User: The target is a Fis family transcriptional regulator from Burkholderiaceae.

Target sequence: MPKAIRDALSLEYHLQLEALRAGAGSLTALRILLRVAMAAAMLRELGYGGQHLHASDEYERIAGDAYESGEEGRYGFDRAAFCAFAALVTDHDAQLETAPVRVIDIVARQLERPGTAQ

Starting minibinder sequence: MSKVEEEIRELLSDPERETLRKKILEMMENASPEEKIEILMKVLAVIEGPKGISEEEIKRKAISVVRA

A model of the two together, with the target as the first chain:
Amino acid sequence: MPKAIRDALSLEYHLQLEALRAGAGSLTALRILLRVAMAAAMLRELGYGGQHLHASDEYERIAGDAYESGEEGRYGFDRAAFCAFAALVTDHDAQLETAPVRVIDIVARQLERPGTAQ
Amino acid sequence: MSKVEEEIRELLSDPERETLRKKILEMMENASPEEKIEILMKVLAVIEGPKGISEEEIKRKAISVVRA
Repeated sequence: MPKAIRDALSLEYHLQLEALRAGAGSLTALRILLRVAMAAAMLRELGYGGQHLHASDEYERIAGDAYESGEEGRYGFDRAAFCAFAALVTDHDAQLETAPVRVIDIVARQLERPGTAQ
Repeated sequence: MSKVEEEIRELLSDPERETLRKKILEMMENASPEEKIEILMKVLAVIEGPKGISEEEIKRKAISVVRA
């Protein structure tokens, strides 16, 4: 993946994570990070990194708890949630750097199909 | 040290933010002035937006820092 494209994606993921740490994350932040969890799991299944990933239902549980605790469209992560998703984003940074572009494209197209959760 | 670098180091001075700080500084090194403004606006929105700073003030500050 071209460096400029992976840097833009990584910046977005890290910034949304920081917004959640500060208690000022949006519902979009939660949706973006869950999409990252799905992509990372698919890339791991294809043999590209993901050494520190939790099971997909664990990320769904954490994001669900943050959603239930949110108020007025603002959501936050506690320390454990932040650490889990920070490790996810860090592992995914490495996946974006090492996985072939064609593999990343396959994963991205799979996630764009109708019925993908938002 | 450039004004942009100084601002990023101040905004992201917490030790917990070291990884994000390093990534942004790396991106800034290869960025055009317009890209620097856009990146800095995004960082300011996350860090200072909750403090009540308007989008107009964020844009003005980002332009000022990049063009200093």

Model: Every structure and binding outcome discussed here is a computed prediction, not a measurement.

User: Is binding lost with the binder mutation V46H?

Model: Yes, predicted binding declines. Val46, on the binder's third helix, rests against the target's Leu15, Glu18 and Ala19. Histidine keeps only the contact with Leu15, and binder Lys23 also stops leaning on target Ser10. A larger, polar ring probably fits this mostly nonpolar patch less well than a compact valine. The starting design remains the template, the best design so far and the one to which new mutations are made.

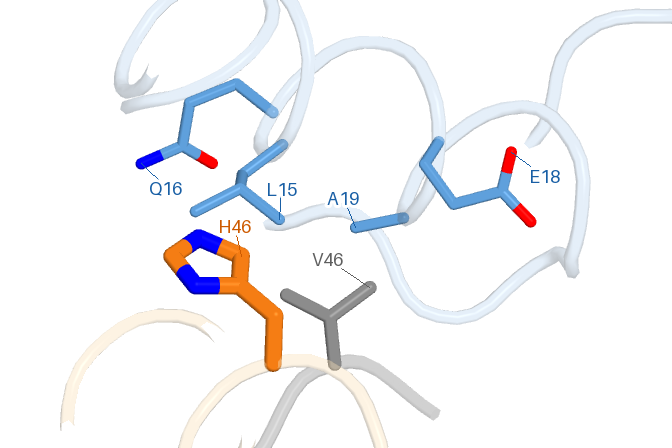
The binder's V46H beside target Leu15, Gln16, Glu18 and Ala19, with the old side chain in gray, the new one in orange and the target's residues in blue. Only one of the repeated predictions is pictured each time, with dashes for its possible hydrogen bonds; the discussion ignores those that don't recur across predictions.

User: Is binding better after R17K, K59E and R60E together, or not?

Model: Not better. It's predicted to be worse. In the template, the binder's loop residue Arg17 forms a salt bridge with target Glu18, while Lys59 and Arg60, on the binder's fourth helix, have no lasting contact with the target. The new design cannot be placed reliably on the target, and the loss cannot be assigned to any one mutation. None is kept.

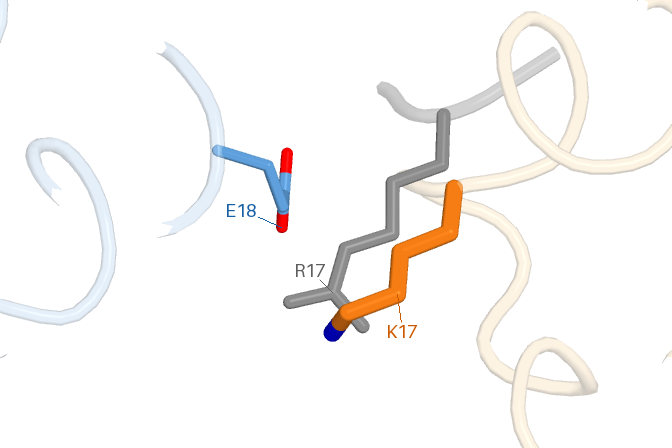
The binder's R17K mutation, shown with target Glu18.

User: Is binding to the target enhanced by the R17S variant?

Model: Yes, it's predicted to be enhanced. Serine trades arginine's salt bridge to target Glu18 for hydrogen bonds to both Glu18 and Arg21. Nearby, binder Leu12 now meets Glu18, and binder Asp14 lies against Arg21 in a salt bridge, replacing the one made by binder Glu16. Binder Ile39 eases away from target Leu11. A short polar side chain may let the whole loop settle closer to the target's helix. This design becomes the template.

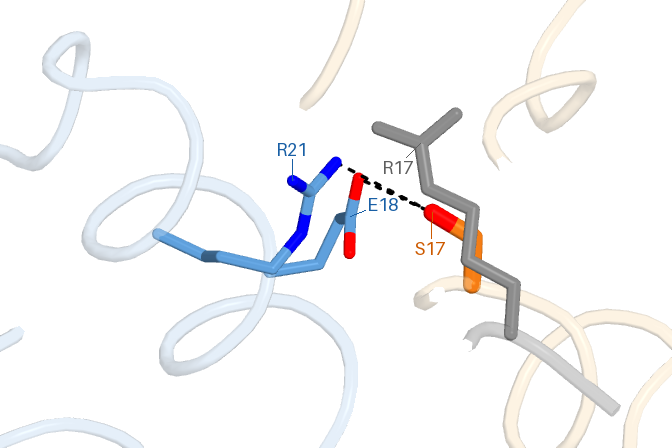
The binder's R17S mutation, shown with target Glu18 and Arg21.

User: Explain how I24M changes binding to the target.

Model: It sharply erodes predicted binding. Ile24, on the binder's second helix, sits against target Leu11, and with methionine there is no dependable bound arrangement. Both side chains are hydrophobic, so shape may be what matters: isoleucine is branched and fairly rigid, whereas methionine is long and flexible. The template keeps Ile24.

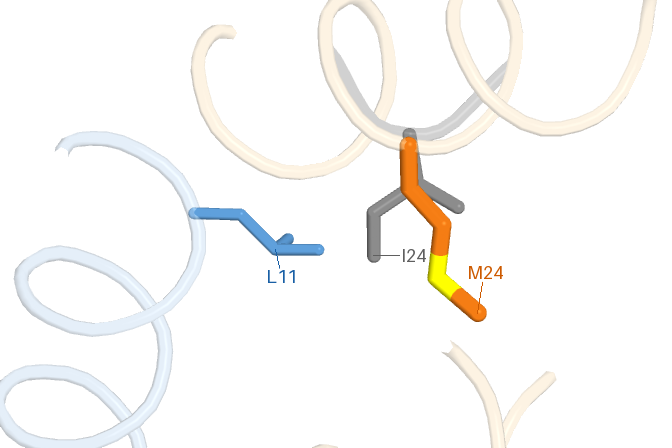
I24M on the binder, next to target Leu11.

User: Is binding lost with I39K?

Model: Yes, modelled binding declines steeply. Ile39, on the binder's third helix, only grazes target Leu11 in the template, yet the lysine design finds no clear seat on the target. So light a contact hardly explains the loss. Lysine may bring a charge into a hydrophobic region, either at the interface or between the binder's own helices. Ile39 stays.

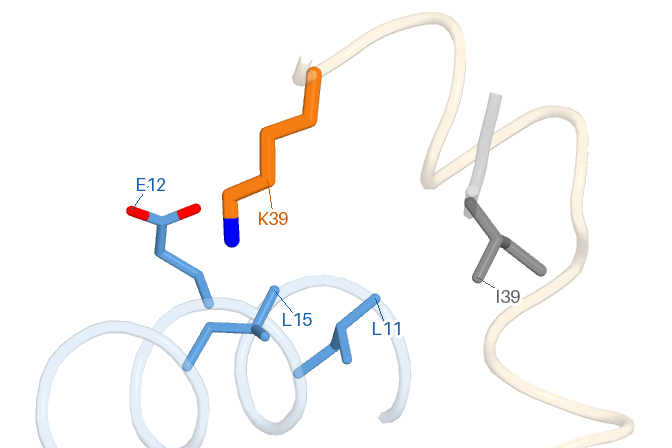
The I39K variant laid onto the template's pose, with target Leu11, Glu12 and Leu15.

User: Is binding better after S17Y, or not?

Model: No, it's expected to be far worse. The binder's Ser17 hydrogen bonds to target Glu18 and Arg21, but with tyrosine the binder's placement becomes uncertain. Tyrosine also carries a hydroxyl, though at the far end of a bulky ring, which probably cannot fit where serine does. Ser17 is retained.

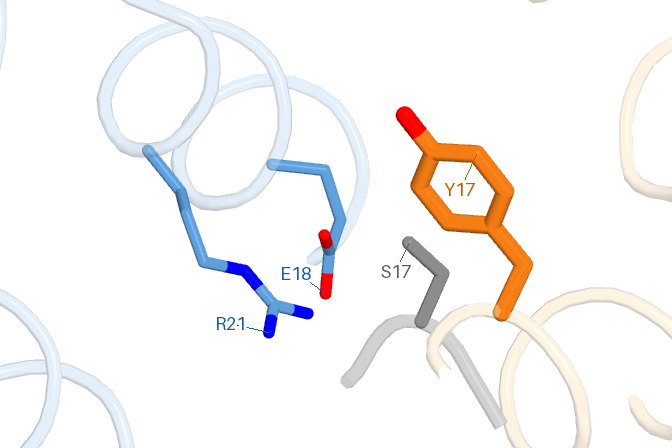
S17Y in the binder's loop, with target Glu18 and Arg21.

User: Is binding to the target enhanced by the L20Y variant?

Model: No, it's greatly diminished in the prediction. Leu20, on the binder's second helix, nestles among target His14, Leu15 and Glu18 at the middle of the interface. The tyrosine design yields no trustworthy complex. A likely reading is that this site suits leucine's size and nonpolar surface, and has no room for a long ring with a polar tip. Leu20 stays.

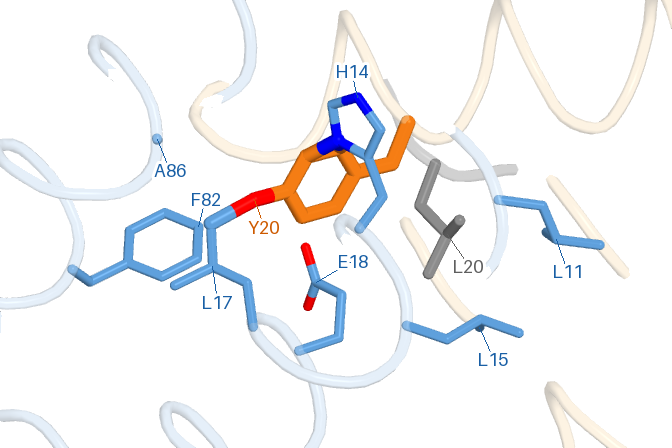
L20Y on the binder, among target residues including His14, Leu15, Glu18 and Phe82.

User: How does S17H change binding to the target?

Model: It erodes computed binding severely. Histidine still hydrogen bonds to target Glu18 and Arg21, as serine does, but binder Leu12 no longer rests on Glu18 and binder Asp14 loses its close fit against Arg21. The ring may hold the rest of the loop away, which suggests that the hydrogen bonds alone are not enough. The template is unchanged.

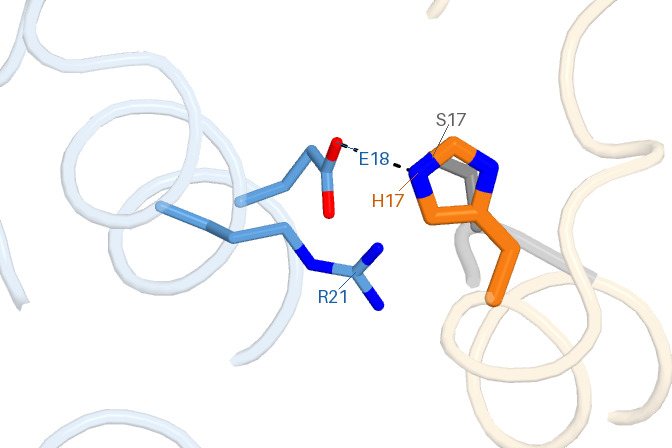
S17H in the binder's loop, with target Glu18 and Arg21.

User: Is binding lost with E16T?

Model: Yes, it's predicted to decline. In the current template, the binder's loop residue Glu16 forms a salt bridge with target Arg79. Threonine, shorter and neutral, hydrogen bonds to target Arg21 instead, and binder Pro50 loses contact with target Ala24. The new bond apparently does not make up for those losses, so Glu16 stays.

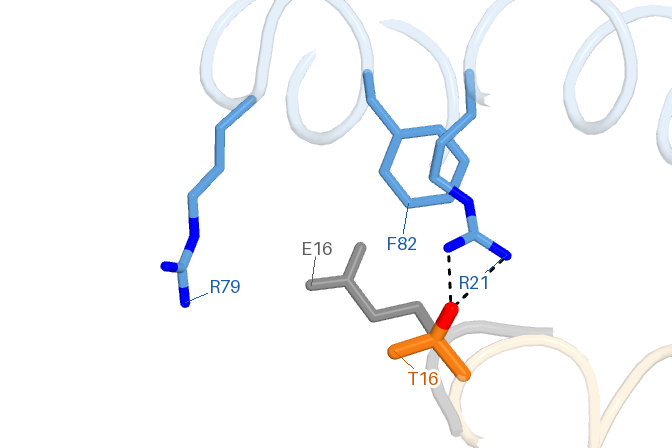
E16T on the binder, with target Arg21, Arg79 and Phe82.

User: Is binding better after V43I, or not?

Model: Not better. Modelled binding is worse. At this position on the binder's third helix, valine and isoleucine both touch target Leu15. With isoleucine, binder Lys42 gains a salt bridge to target Glu12 and binder Val46 reaches target Gln16, while binder Pro50 leaves target Ala24. The extra carbon may nudge the helix into a less favorable position despite the added contacts. Val43 is kept.

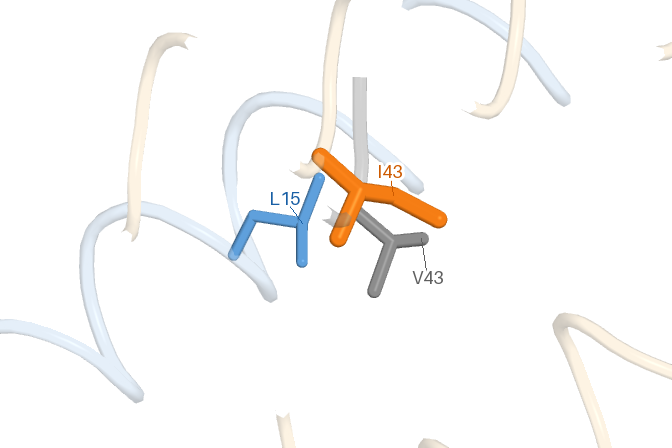
V43I on the binder, next to target Leu15.

User: Is binding to the target enhanced by the S17E variant?

Model: No, predicted binding is much diminished. Where the binder's serine links target Glu18 and Arg21, glutamate leaves no convincing bound structure. It could in principle pair with Arg21, but it is longer than serine and would put a negative charge beside Glu18, so crowding and repulsion are both plausible. The template keeps Ser17.

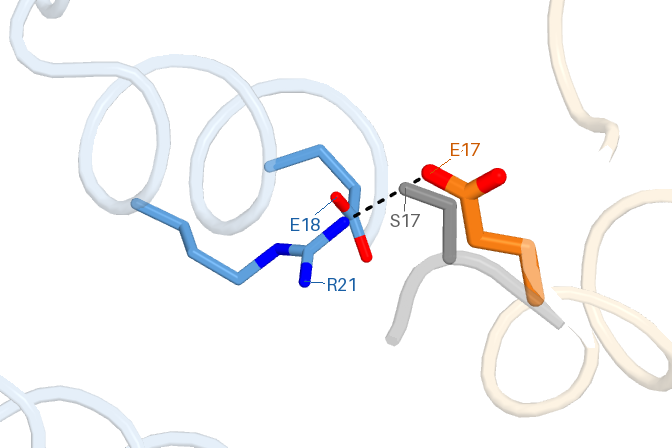
S17E in the binder's loop, with target Glu18 and Arg21.

User: Explain briefly how E16N, K23Q and V46I together change binding.

Model: They erode predicted binding heavily. Binder Asn16 gives up the salt bridge to target Arg79 and instead lies against target Arg21, with a backbone hydrogen bond. On the binder's second helix, Gln23 loses both lysine's salt bridge to target Asp7 and its hydrogen bond to target Ser10. Binder Ile46 keeps target Leu15 and adds Gln16.

Elsewhere, binder Lys42 pairs with target Glu12, while binder Asp14 and Pro50 lose their snug contacts with target Arg21 and Ala24, respectively. The missing salt bridges may matter, but the mutations' effects cannot be separated. None carries forward.

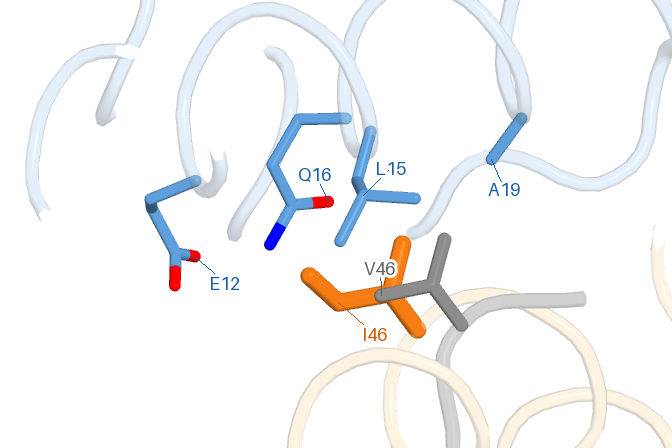
V46I on the binder, with target Glu12, Leu15, Gln16 and Ala19.

User: Is binding lost with S17N?

Model: Yes, computed binding declines. Asparagine keeps the hydrogen bond to target Glu18 but not the one to target Arg21. As with histidine, binder Leu12 and Asp14 no longer fit closely against those residues. Even a modestly larger polar side chain seems to unsettle this loop, and Ser17 stays.

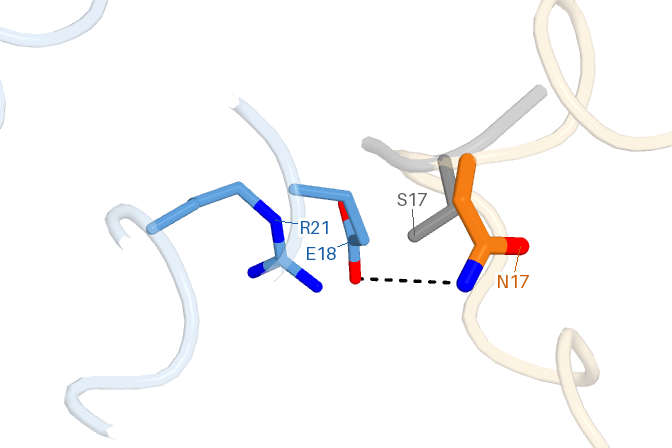
S17N in the binder's loop, with target Glu18 and Arg21.

User: Is binding better after L20R, or not?

Model: No, it's predicted to be much worse. The binder's leucine fits against target His14, Leu15 and Glu18, whereas the arginine design has no well-defined position on the target. Although Glu18 offers an opposite charge, burying a long, charged side chain here probably costs more than a salt bridge could return. Leu20 is retained.

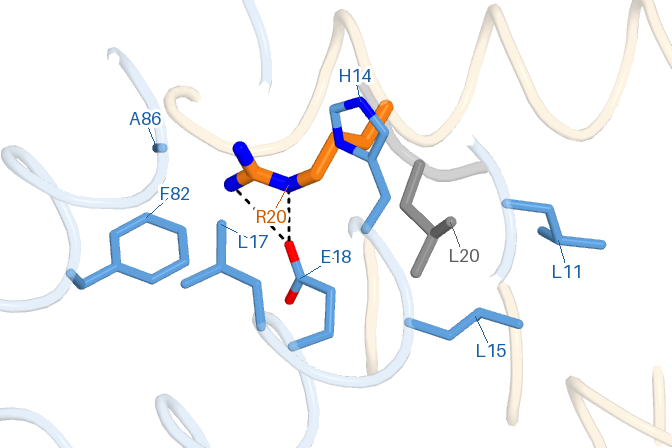
L20R on the binder, among target residues including His14, Leu15, Glu18 and Phe82.

User: Is binding to the target enhanced by the V65T variant?

Model: Yes, modelled binding is enhanced. Position 65 lies on the binder's fourth helix, and threonine keeps valine's shape while exchanging a methyl group for a hydroxyl. Neither residue makes a consistent contact with the target, so the contacts do not explain the gain. The design with R17S and V65T becomes the template.

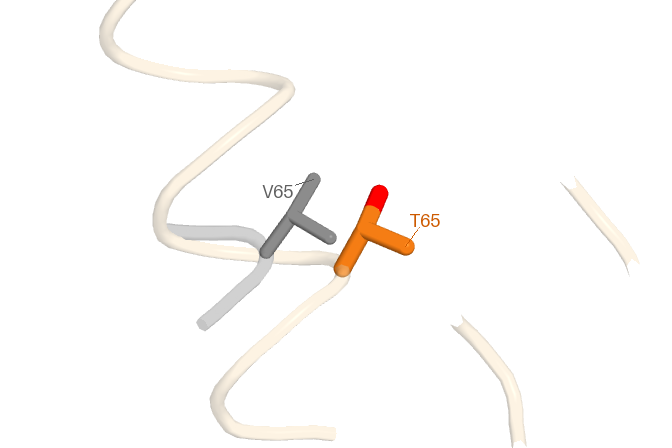
V65T on the binder, with no target residue close enough to be drawn.

User: Explain how S13P, T19I and I47V together change binding.

Model: They boost predicted binding. The binder's loop position 13 stays clear of the target as either serine or proline. On its second helix, Thr19 brushes target His14, and Ile19 brushes both His14 and Thr90. On its third helix, Val47 gives up isoleucine's faint contact with target Glu18. Target Leu11 now rests against binder Ile39 instead of binder Ile24.

Proline may stiffen the loop, and isoleucine adds nonpolar surface at the rim, but no single mutation can be credited. All three join the template.

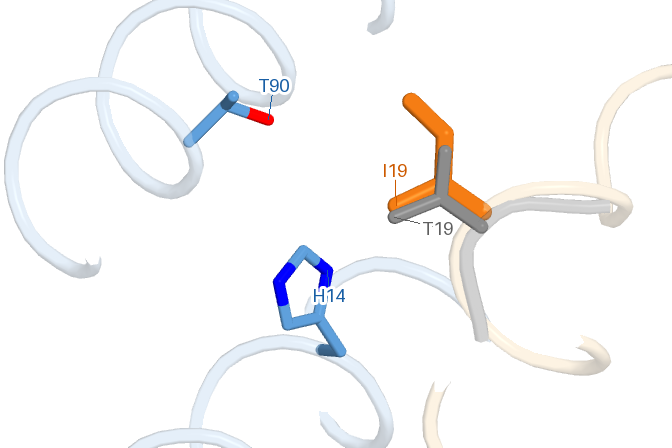
T19I on the binder, with target His14 and Thr90.

User: Is binding lost with D14Y?

Model: No, it's predicted to be about preserved. In the binder's loop, tyrosine still lies against target Arg21 but cannot form aspartate's salt bridge. Arg21 also loses its contact with binder Glu16 and its hydrogen bond with binder Ser17. An aromatic ring can interact favorably with arginine, which may offset these losses. With no clear gain, the template keeps Asp14.

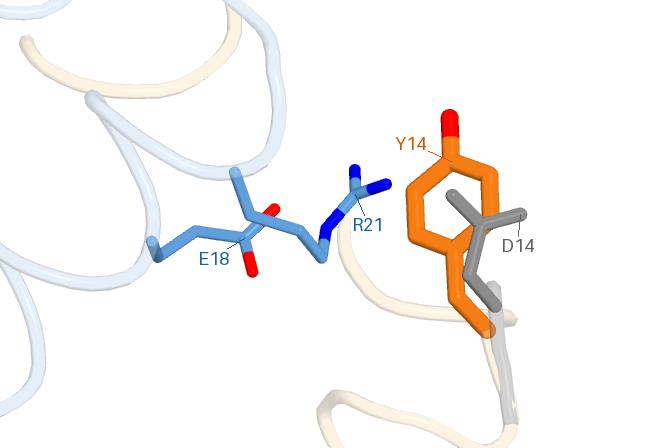
D14Y in the binder's loop, with target Glu18 and Arg21.

User: Is binding better after K23N, I39V and K42M together, or not?

Model: Not better. Computed binding is far worse. In the template, binder Lys23 forms a salt bridge with target Asp7, binder Ile39 rests on target Leu11, and binder Lys42, on the third helix, skims target Leu11 and Leu15. The new design has no reliable bound position. Asparagine cannot supply the salt bridge and valine offers less hydrophobic surface, but which mutation matters most is unresolved. None is kept.

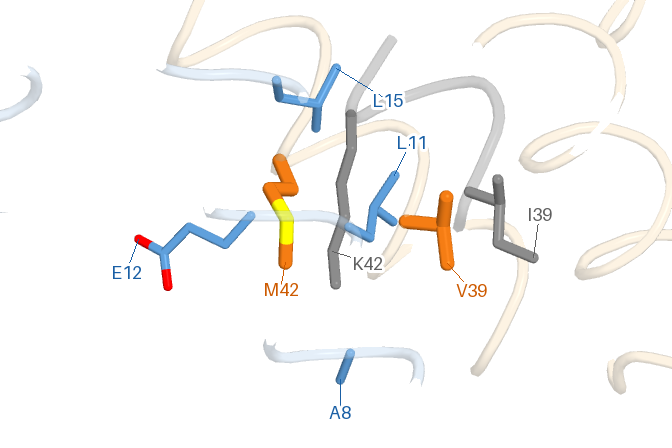
K42M and I39V on the binder, with target Ala8, Leu11, Glu12 and Leu15.

User: Is binding to the target enhanced by the L20Q variant?

Model: No, predicted binding is greatly diminished. Glutamine keeps leucine's contact with target His14 but loses Leu15 and Glu18. Binder Glu16 moves from target Arg21 to a salt bridge with Arg79, and binder Lys23 and Pro50 no longer press against target Asp7 and Ala24. New contacts from binder Ile24 to target Leu11 and from binder Val43 to target Leu15 do not appear to compensate. Since glutamine is close to leucine in size, the site probably needs nonpolar character as well as fit. Leu20 stays.

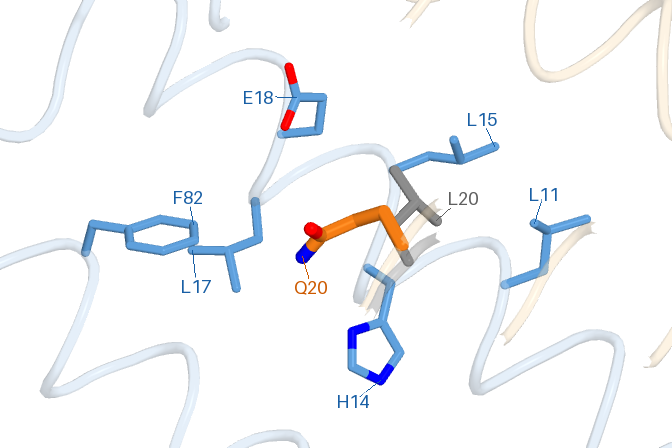
L20Q on the binder, among target residues including His14, Leu15, Glu18 and Phe82.

User: Which design is best overall?

Model: The one carrying S13P, R17S, T19I, I47V and V65T. It is predicted to bind far better than the starting design, and its interface is modelled with confidence.

Final sequence: MSKVEEEIRELLPDPESEILRKKILEMMENASPEEKIEILMKVLAVVEGPKGISEEEIKRKAISTVRA

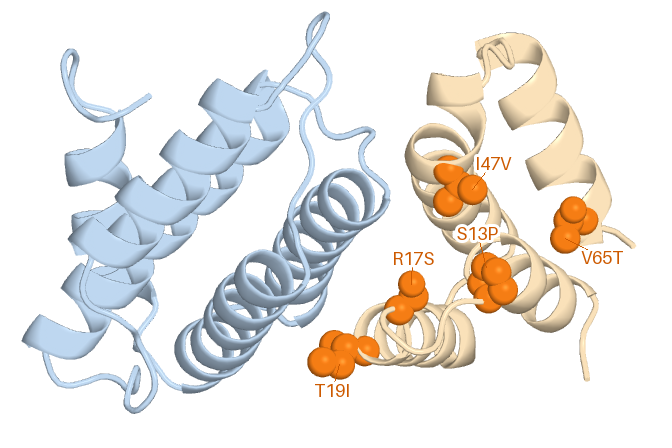
The whole final complex, with the target in pale blue, the binder in pale orange and the side chains that differ from the start as orange spheres.

User: What does this target want from a binder?

Model: The predictions favor a closely fitted hydrophobic center. Binder Leu20 sits among target His14, Leu15 and Glu18, binder Met27 and Ile39 cover target Leu11, and binder Val46 meets target Leu15 and Ala19. At the edges, binder Lys23 offers a positive charge to target Asp7, and binder Pro50 rests on target Ala24, with a backbone hydrogen bond to target Arg74.

In the binder's loop, they favor a small serine at position 17 that hydrogen bonds to target Glu18 and Arg21, with binder Leu12, Asp14 and Glu16 close around those residues. Position 14 also tolerates tyrosine, while glutamate fares better than threonine at 16.

They argue against larger side chains at binder position 17, polar or bulky ones at 20 and 46, and lysine at 39. Even conservative swaps such as I24M and V43I lower predicted binding, so shape appears to matter as well as hydrophobicity.